# Mutating a minibinder against an Mrr domain protein

The target is the restriction endonuclease type IV Mrr domain-containing protein from Aquibacillus halophilus.

Target sequence: MMFSKKLDSFFKRHYPQKKEPIINEIDQMNEAEFKELLYHLFKQKGYYVKYISNSNDRGADLFLSRGNDKVVVQAIHNYDNIEISVVNEIASVADYYKANDKWIITNRHFTEAATLQANKKRVRLINQDELLLLLKAYNTAKIKIKDKVMEVNKGQN

Starting binder sequence: SKKNEKIFKEFVDILQELIDEFSEKAKKKSKKLSKKKRKIIKEILKEMKESFKEFIKETSNELDDEEFLELAMRAFFSKFKYYQLEIIAIINQ

This is the structural model for those sequences.
Amino acid sequence: MMFSKKLDSFFKRHYPQKKEPIINEIDQMNEAEFKELLYHLFKQKGYYVKYISNSNDRGADLFLSRGNDKVVVQAIHNYDNIEISVVNEIASVADYYKANDKWIITNRHFTEAATLQANKKRVRLINQDELLLLLKAYNTAKIKIKDKVMEVNKGQN
Amino acid sequence: SKKNEKIFKEFVDILQELIDEFSEKAKKKSKKLSKKKRKIIKEILKEMKESFKEFIKETSNELDDEEFLELAMRAFFSKFKYYQLEIIAIINQ
């Protein structure tokens, strides 16, 4: 009961090029730069955003708050698809920060096993496709991704 | 553009067929499940269909931006896969 190959063929016919230029810029970021990008993305979307300082490394990078929504976010900048172990790690962290939602955001995709586990653990997954859509809306506010990340890095030094 | 409208219509038509087919298969397989699980599956199917209608409405307003159109369609396809896996997980537990 998986999705049809018709949509894979549809994208190949109409959009034969596989990578957007923006994804190449994101792939060139280090992990700190990716986290900074997400920080500013969610601030622009109206969240109060805090970096999670973590001497114990509980698998969360950002805390987001907007109204009654309290979200822990793990930012995964990687070259490969995200495996089930990452999903297991964040599932326990929400209670520690008293968050009611948990998200994993990546510049890649999630394996089927990771996706099934996320559904079971109620973890929201934001893959490359959704990330690029969010960044398109962010860039419509006339802030270049590269310029914004560079400004933040200067301000944090 | 008329090209983008044609591409979008094709995507919507394909996805509507897949949603209908998946909904029928999910309902048939859910008959063997508890009343509680059947209700949860029904609610997820409702959410999927509502999300598709919302996607059509929002995306139809920006068809002139081809980059937006491609990204919106790819993002919804990913979301449709997540709905399918959520229901499959309930059926297989």

All structures and effects on binding described here are computed, not measured.

## Variant 1

In the binder's third helix, Leu85 packs against target Met2, Glu112, Thr115 and Leu116, while Ala89 grazes Leu116. What follows from mutating leucine 85 to isoleucine and alanine 89 to glycine?

Result: The variant is a better predicted binder than the start and becomes the reference. Ile85 trades target Met2 for Met1, and Gly89 remains marginal. Isoleucine's branching may fit this patch better, though neither mutation is tested alone.

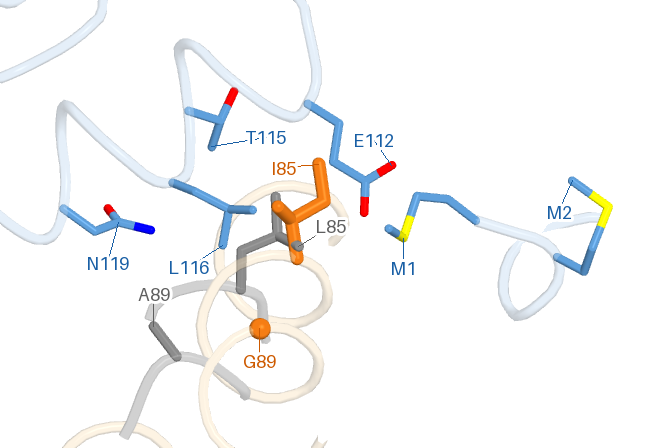
Leucine 85 to isoleucine and alanine 89 to glycine near target Thr115 and Leu116, with old side chains gray, new ones orange and target residues blue. Here and below, any dashes link polar atoms that lie close in one sampled model; the discussion ignores those that don't recur across predictions.

## Variant 2

The binder's loop residue Asp65 forms a salt bridge with target Lys136, and nearby Leu69 brushes target Tyr15. How do aspartate 65 to asparagine and leucine 69 to glutamate fare?

Result: This is a poorer predicted binder, so the reference stays. Glu69 remains peripheral, while neutral Asn65 loses the salt bridge, the likely cost.

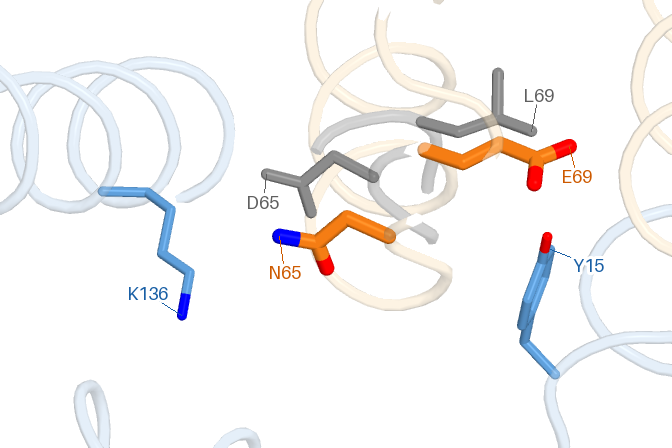
Aspartate 65 to asparagine and leucine 69 to glutamate, with target Tyr15 and Lys136.

## Variant 3

On the binder's first helix, Glu10 touches target Phe10, pairs with Arg13 and hydrogen-bonds to His14. Binder Phe11 meets target Leu7, Phe10 and Phe11; binder Ile88 has no lasting partner. What about glutamate 10 to threonine, phenylalanine 11 to isoleucine and isoleucine 88 to leucine?

Result: Predicted binding is about level, and the reference stands. Thr10 loses both polar links, and binder Glu17 loses its bridge to target Lys6. Ile11 keeps all three hydrophobic partners, which may matter more.

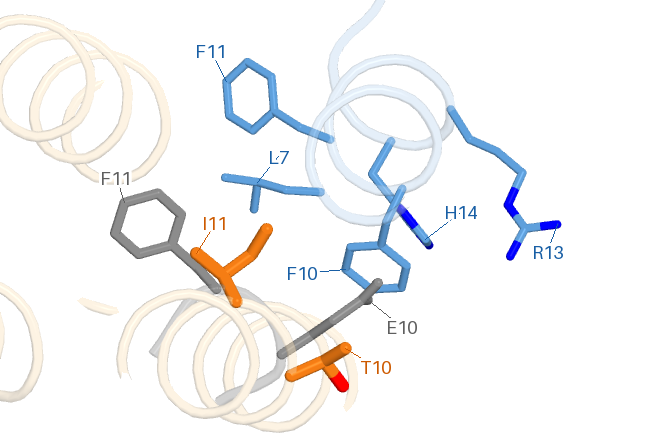
Phenylalanine 11 to isoleucine and glutamate 10 to threonine, with target Leu7, Phe10, Phe11, Arg13 and His14.

## Variant 4

Binder Glu70, in the third helix, rests on target Tyr15 near the like-charged Glu20. In the first helix, Phe22 skims target Phe3 and Glu24 makes no steady contact. What comes of phenylalanine 22 to glutamine, glutamate 24 to lysine and glutamate 70 to glutamine?

Result: A better predicted binder emerges as the new reference. Gln70 keeps Tyr15 and plausibly helps by removing the repulsion. Gln22 and Lys24 have no steady partners, but binder Leu15 and Leu18 gain packing on target Leu7 and Phe3, respectively.

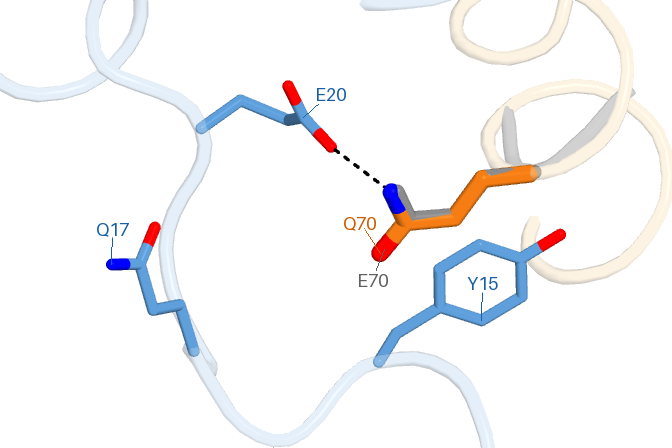
Glutamate 70 to glutamine, with target Tyr15, Gln17 and Glu20.

## Variant 5

Binder Glu10 engages target Phe10, Arg13 and His14, Glu21 lies against target Phe3, and Asp65 pairs with target Lys136. What if the mutations are glutamate 10 to lysine, glutamate 21 to alanine and aspartate 65 to threonine?

Result: The variant is a far poorer predicted binder and is dropped. Of these contacts, only the packing on Phe10 survives. Since threonine at 10 was tolerated, likelier causes include a positive charge beside Arg13 and the lost Lys136 bridge.

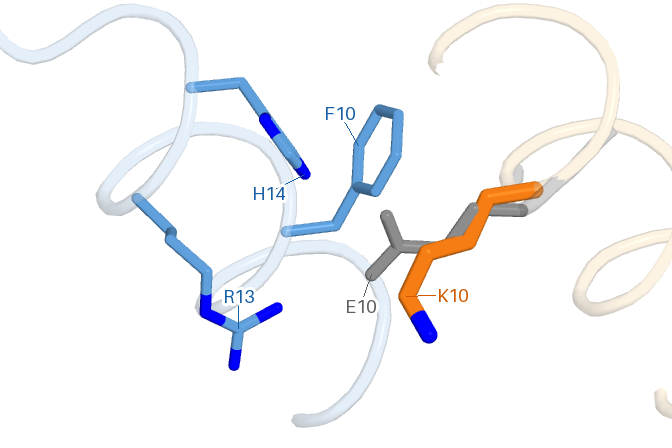
Glutamate 10 to lysine, with target Phe10, Arg13 and His14.

## Variant 6

Late in the binder's third helix, Glu86 packs on target Asn119 and Ile88 grazes target Met1. What is the effect of glutamate 86 to leucine with isoleucine 88 to asparagine?

Result: The pair gives a better predicted binder, which takes over as the reference. Both positions keep their partners, and binder Tyr82 loses a hydrogen bond to target Asn127, so contacts do not explain the gain. Leucine may be easier to bury than a charged glutamate.

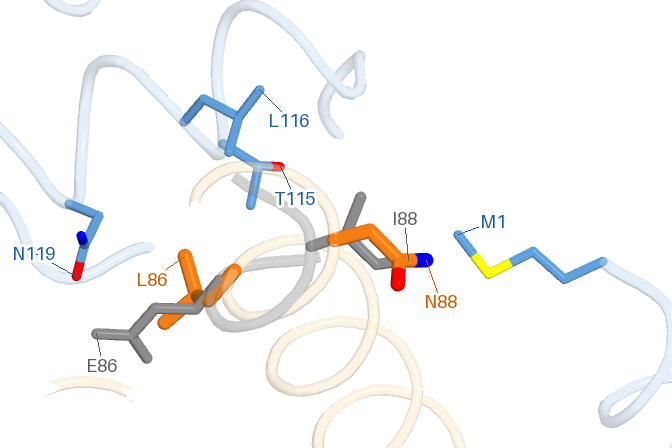
Glutamate 86 to leucine and isoleucine 88 to asparagine, with target Met1, Thr115, Leu116 and Asn119.

## Variant 7

Gln22 and Ala26, in the binder's first helix, make no steady target contact. Do glutamine 22 to phenylalanine and alanine 26 to serine matter?

Result: Predicted binding hardly moves, and the reference is kept. Neither new residue engages the target, suggesting that position 22 contributed little to variant 4.

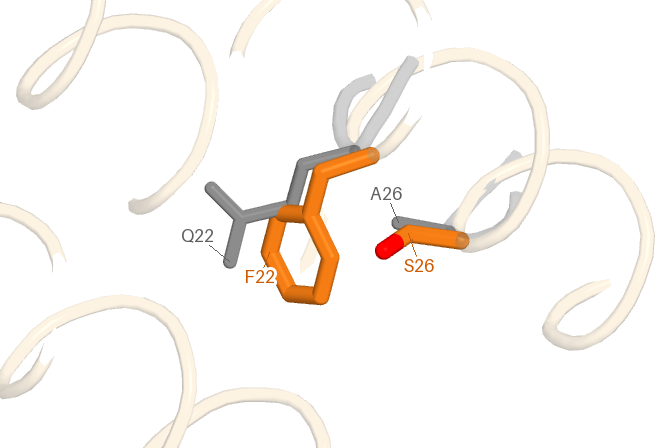
Glutamine 22 to phenylalanine and alanine 26 to serine, with no target residue close enough to draw.

## Variant 8

Midway along the binder's third helix, Phe77 packs on target Leu7 and Phe11, and Ser78 hydrogen-bonds to target Asn127 and Asp129. How does the design respond to phenylalanine 77 to tyrosine and serine 78 to arginine?

Result: It becomes a far poorer predicted binder, leaving the reference in place. Tyr77 adds hydrogen bonds to target Asp8 and the Ser4 backbone. Arg78 reaches target His109 and forms a salt bridge with Asp129, but loses Asn127. Crowding or burial of polar groups may outweigh the new bonds.

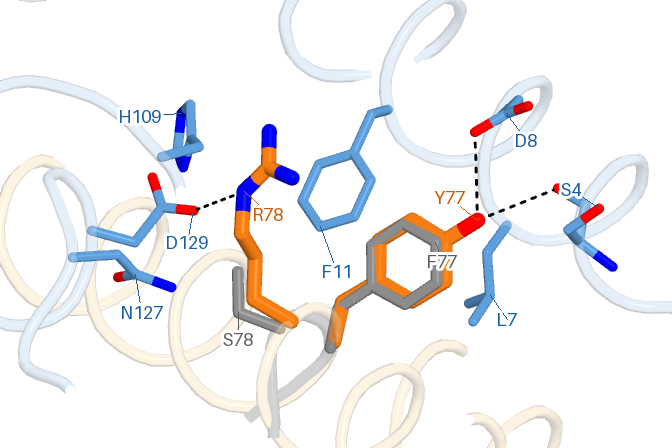
Phenylalanine 77 to tyrosine and serine 78 to arginine, with target Ser4, Asp8, His109, Asn127 and Asp129.

## Variant 9

Ile14, in the binder's first helix, contacts target Leu7 and Phe10; Gln84, in the third, contacts target Met1. What happens with isoleucine 14 to tryptophan and glutamine 84 to arginine?

Result: The variant is a comparable predicted binder and is not adopted. Trp14 adds target Lys6, and Arg84 shifts to target Phe3. Binder Phe11 and Leu15 lose packing, perhaps cancelling the gains.

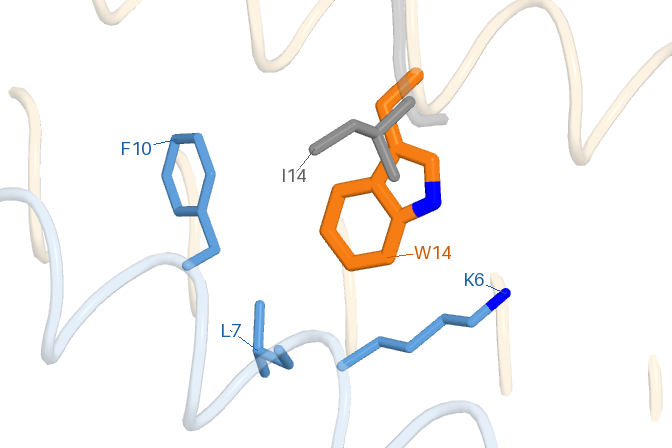
Isoleucine 14 to tryptophan, with target Lys6, Leu7 and Phe10.

## Variant 10

In the binder's third helix, Ala72 just reaches target Leu133 and Gln84 rests on target Met1. What do alanine 72 to serine and glutamine 84 to alanine change?

Result: Little changes in predicted binding, so the reference holds. Ser72 stays marginal and Ala84 lets go of Met1, a contact that appears dispensable.

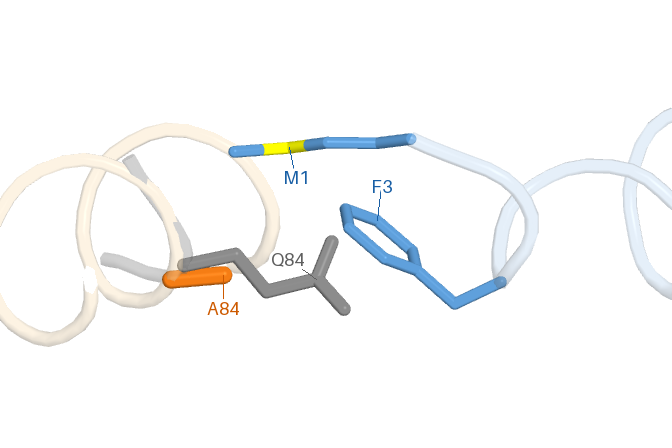
Glutamine 84 to alanine, with target Met1 and Phe3.

## Variant 11

Binder Gln70 packs on target Tyr15 and hydrogen-bonds to Glu20, while Gly89 grazes target Leu116. Where do glutamine 70 to tyrosine and glycine 89 to methionine lead?

Result: They yield a poorer predicted binder and are discarded. Tyr70 spreads across target Phe11, Tyr15, Lys18 and Glu20 but loses the hydrogen bond, and Met89 packs on Leu116. The extra bulk may fit badly at either site.

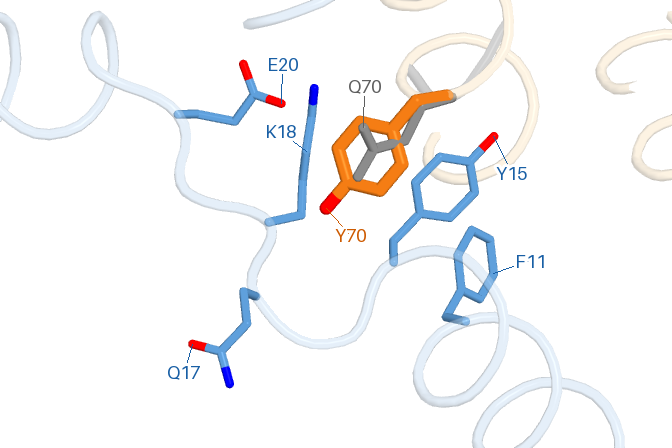
Glutamine 70 to tyrosine, with target Phe11, Tyr15, Lys18 and Glu20.

## Variant 12

Near opposite ends of the binder's third helix, Glu66 brushes target Tyr15 and Asn88 brushes target Met1. What about glutamate 66 to alanine and asparagine 88 to aspartate?

Result: The prediction is neither better nor poorer, and the reference remains. Both faint contacts disappear, suggesting they contribute little.

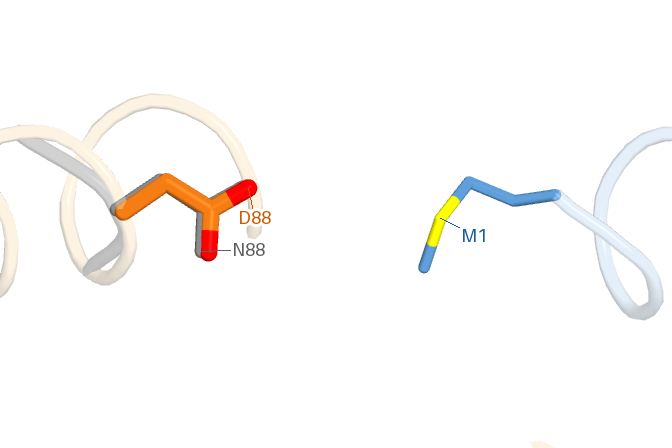
Asparagine 88 to aspartate, with target Met1.

## Variant 13

Binder Leu15 touches target Leu7, Phe68 touches target Leu133, and Phe77 touches target Leu7 and Phe11. How do leucine 15 to glutamine, phenylalanine 68 to tyrosine and phenylalanine 77 to serine fare?

Result: This is a similar predicted binder, and the reference is unchanged. Gln15 loosens its contact, Tyr68 keeps Leu133, and Ser77 meets target Phe3 instead. A ring at 77 seems optional, so variant 8 more likely suffered from what it added.

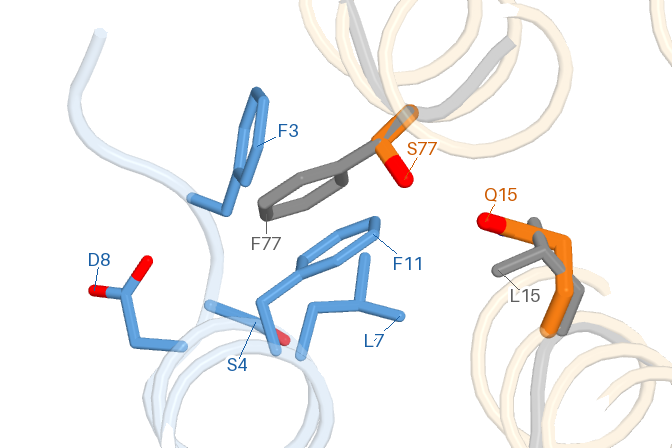
Phenylalanine 77 to serine and leucine 15 to glutamine, with target Phe3, Leu7 and Phe11.

## Variant 14

Along the binder's third helix, Phe68 packs on target Leu133, Ala72 skims it, and Leu86 packs on target Asn119. What follows from phenylalanine 68 to tryptophan, alanine 72 to valine and leucine 86 to glycine?

Result: The outcome is a far poorer predicted binder, which is set aside. Trp68 and Val72 both press on Leu133, and Trp68 reaches target Lys136, while binder Glu67 and Leu71 lose packing there. Gly86 largely vacates its site. Crowding, lost packing and a less stable helix are all plausible causes.

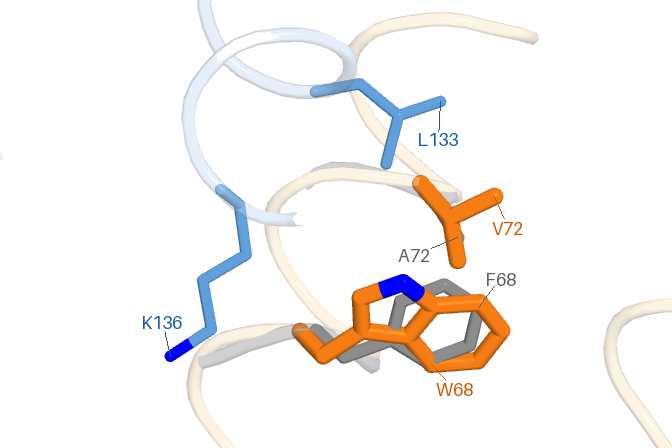
Phenylalanine 68 to tryptophan and alanine 72 to valine, with target Leu133 and Lys136.

## Variant 15

Binder Glu67 pairs with target Lys136 but lies near Glu20. Gln70 engages target Tyr15 and Glu20, and Ile85 contacts target Glu112, Thr115 and Leu116. What comes of glutamate 67 to isoleucine, glutamine 70 to histidine and isoleucine 85 to leucine?

Result: The reference stays, as this is a poorer predicted binder. His70 retains its partners and adds target Phe11, and Leu85 keeps the same neighbors. Ile67 removes a repulsion but also the salt bridge, which may be the greater loss.

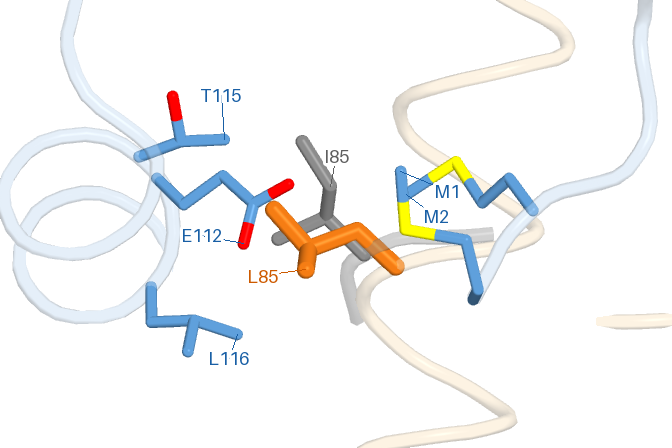
Isoleucine 85 to leucine, with target Glu112, Thr115 and Leu116.

## Variant 16

Binder Glu66 grazes target Tyr15, and Leu86 rests on target Asn119. What is the effect of glutamate 66 to serine and leucine 86 to isoleucine?

Result: The variant roughly matches the reference as a predicted binder and does not replace it. Ser66 has no steady partner, while Ile86 adds target Thr115 and Leu116. Either aliphatic side chain seems to suit position 86.

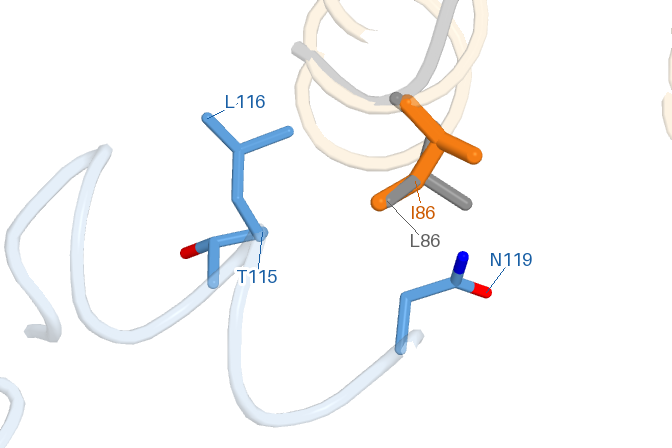
Leucine 86 to isoleucine, with target Thr115, Leu116 and Asn119.

## What the target wants

The best design is variant 6, which also carries the mutations of variants 1 and 4. It is a far better predicted binder than the start, with a confidently modelled interface.

Final sequence: SKKNEKIFKEFVDILQELIDEQSKKAKKKSKKLSKKKRKIIKEILKEMKESFKEFIKETSNELDDEEFLQLAMRAFFSKFKYYQILINGIINQ

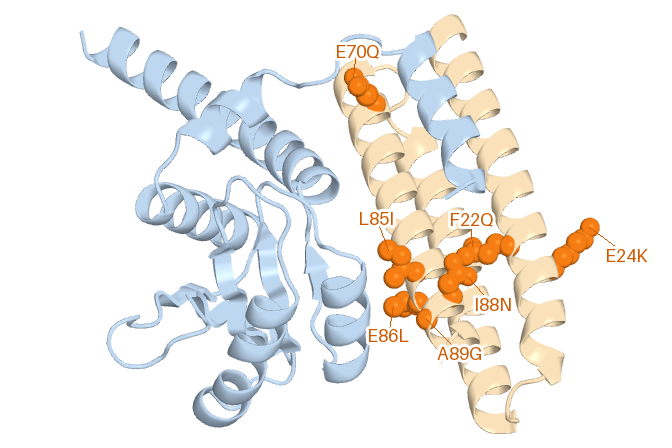
The final complex, with the target pale blue, the binder pale orange and side chains that differ from the start as orange spheres.

Because mutations came in groups, preferences at single positions are inferences. The predictions favor hydrophobic binder residues at 7, 11, 14, 18 and 73 over the target patch of Leu7, Phe10 and Phe11, and at 68 and 71 against target Leu133. They also favor isoleucine at 85 and leucine or isoleucine at 86, facing target Thr115, Leu116 and Asn119.

Among polar binder residues, the predictions favor Asp65 and Glu67 beside target Lys136, neutral Gln70 beside target Glu20, and small Ser78 at target Asn127 and Asp129. Binder positions 22, 26, 66, 84 and 88 appear tolerant.

Poorer predicted binders point to what to avoid: losing either Lys136 salt bridge, lysine at 10, rings at 70, glycine at 86, tryptophan at 68 with valine at 72, and tyrosine at 77 with arginine at 78. Additional contacts alone do not ensure a better predicted binder.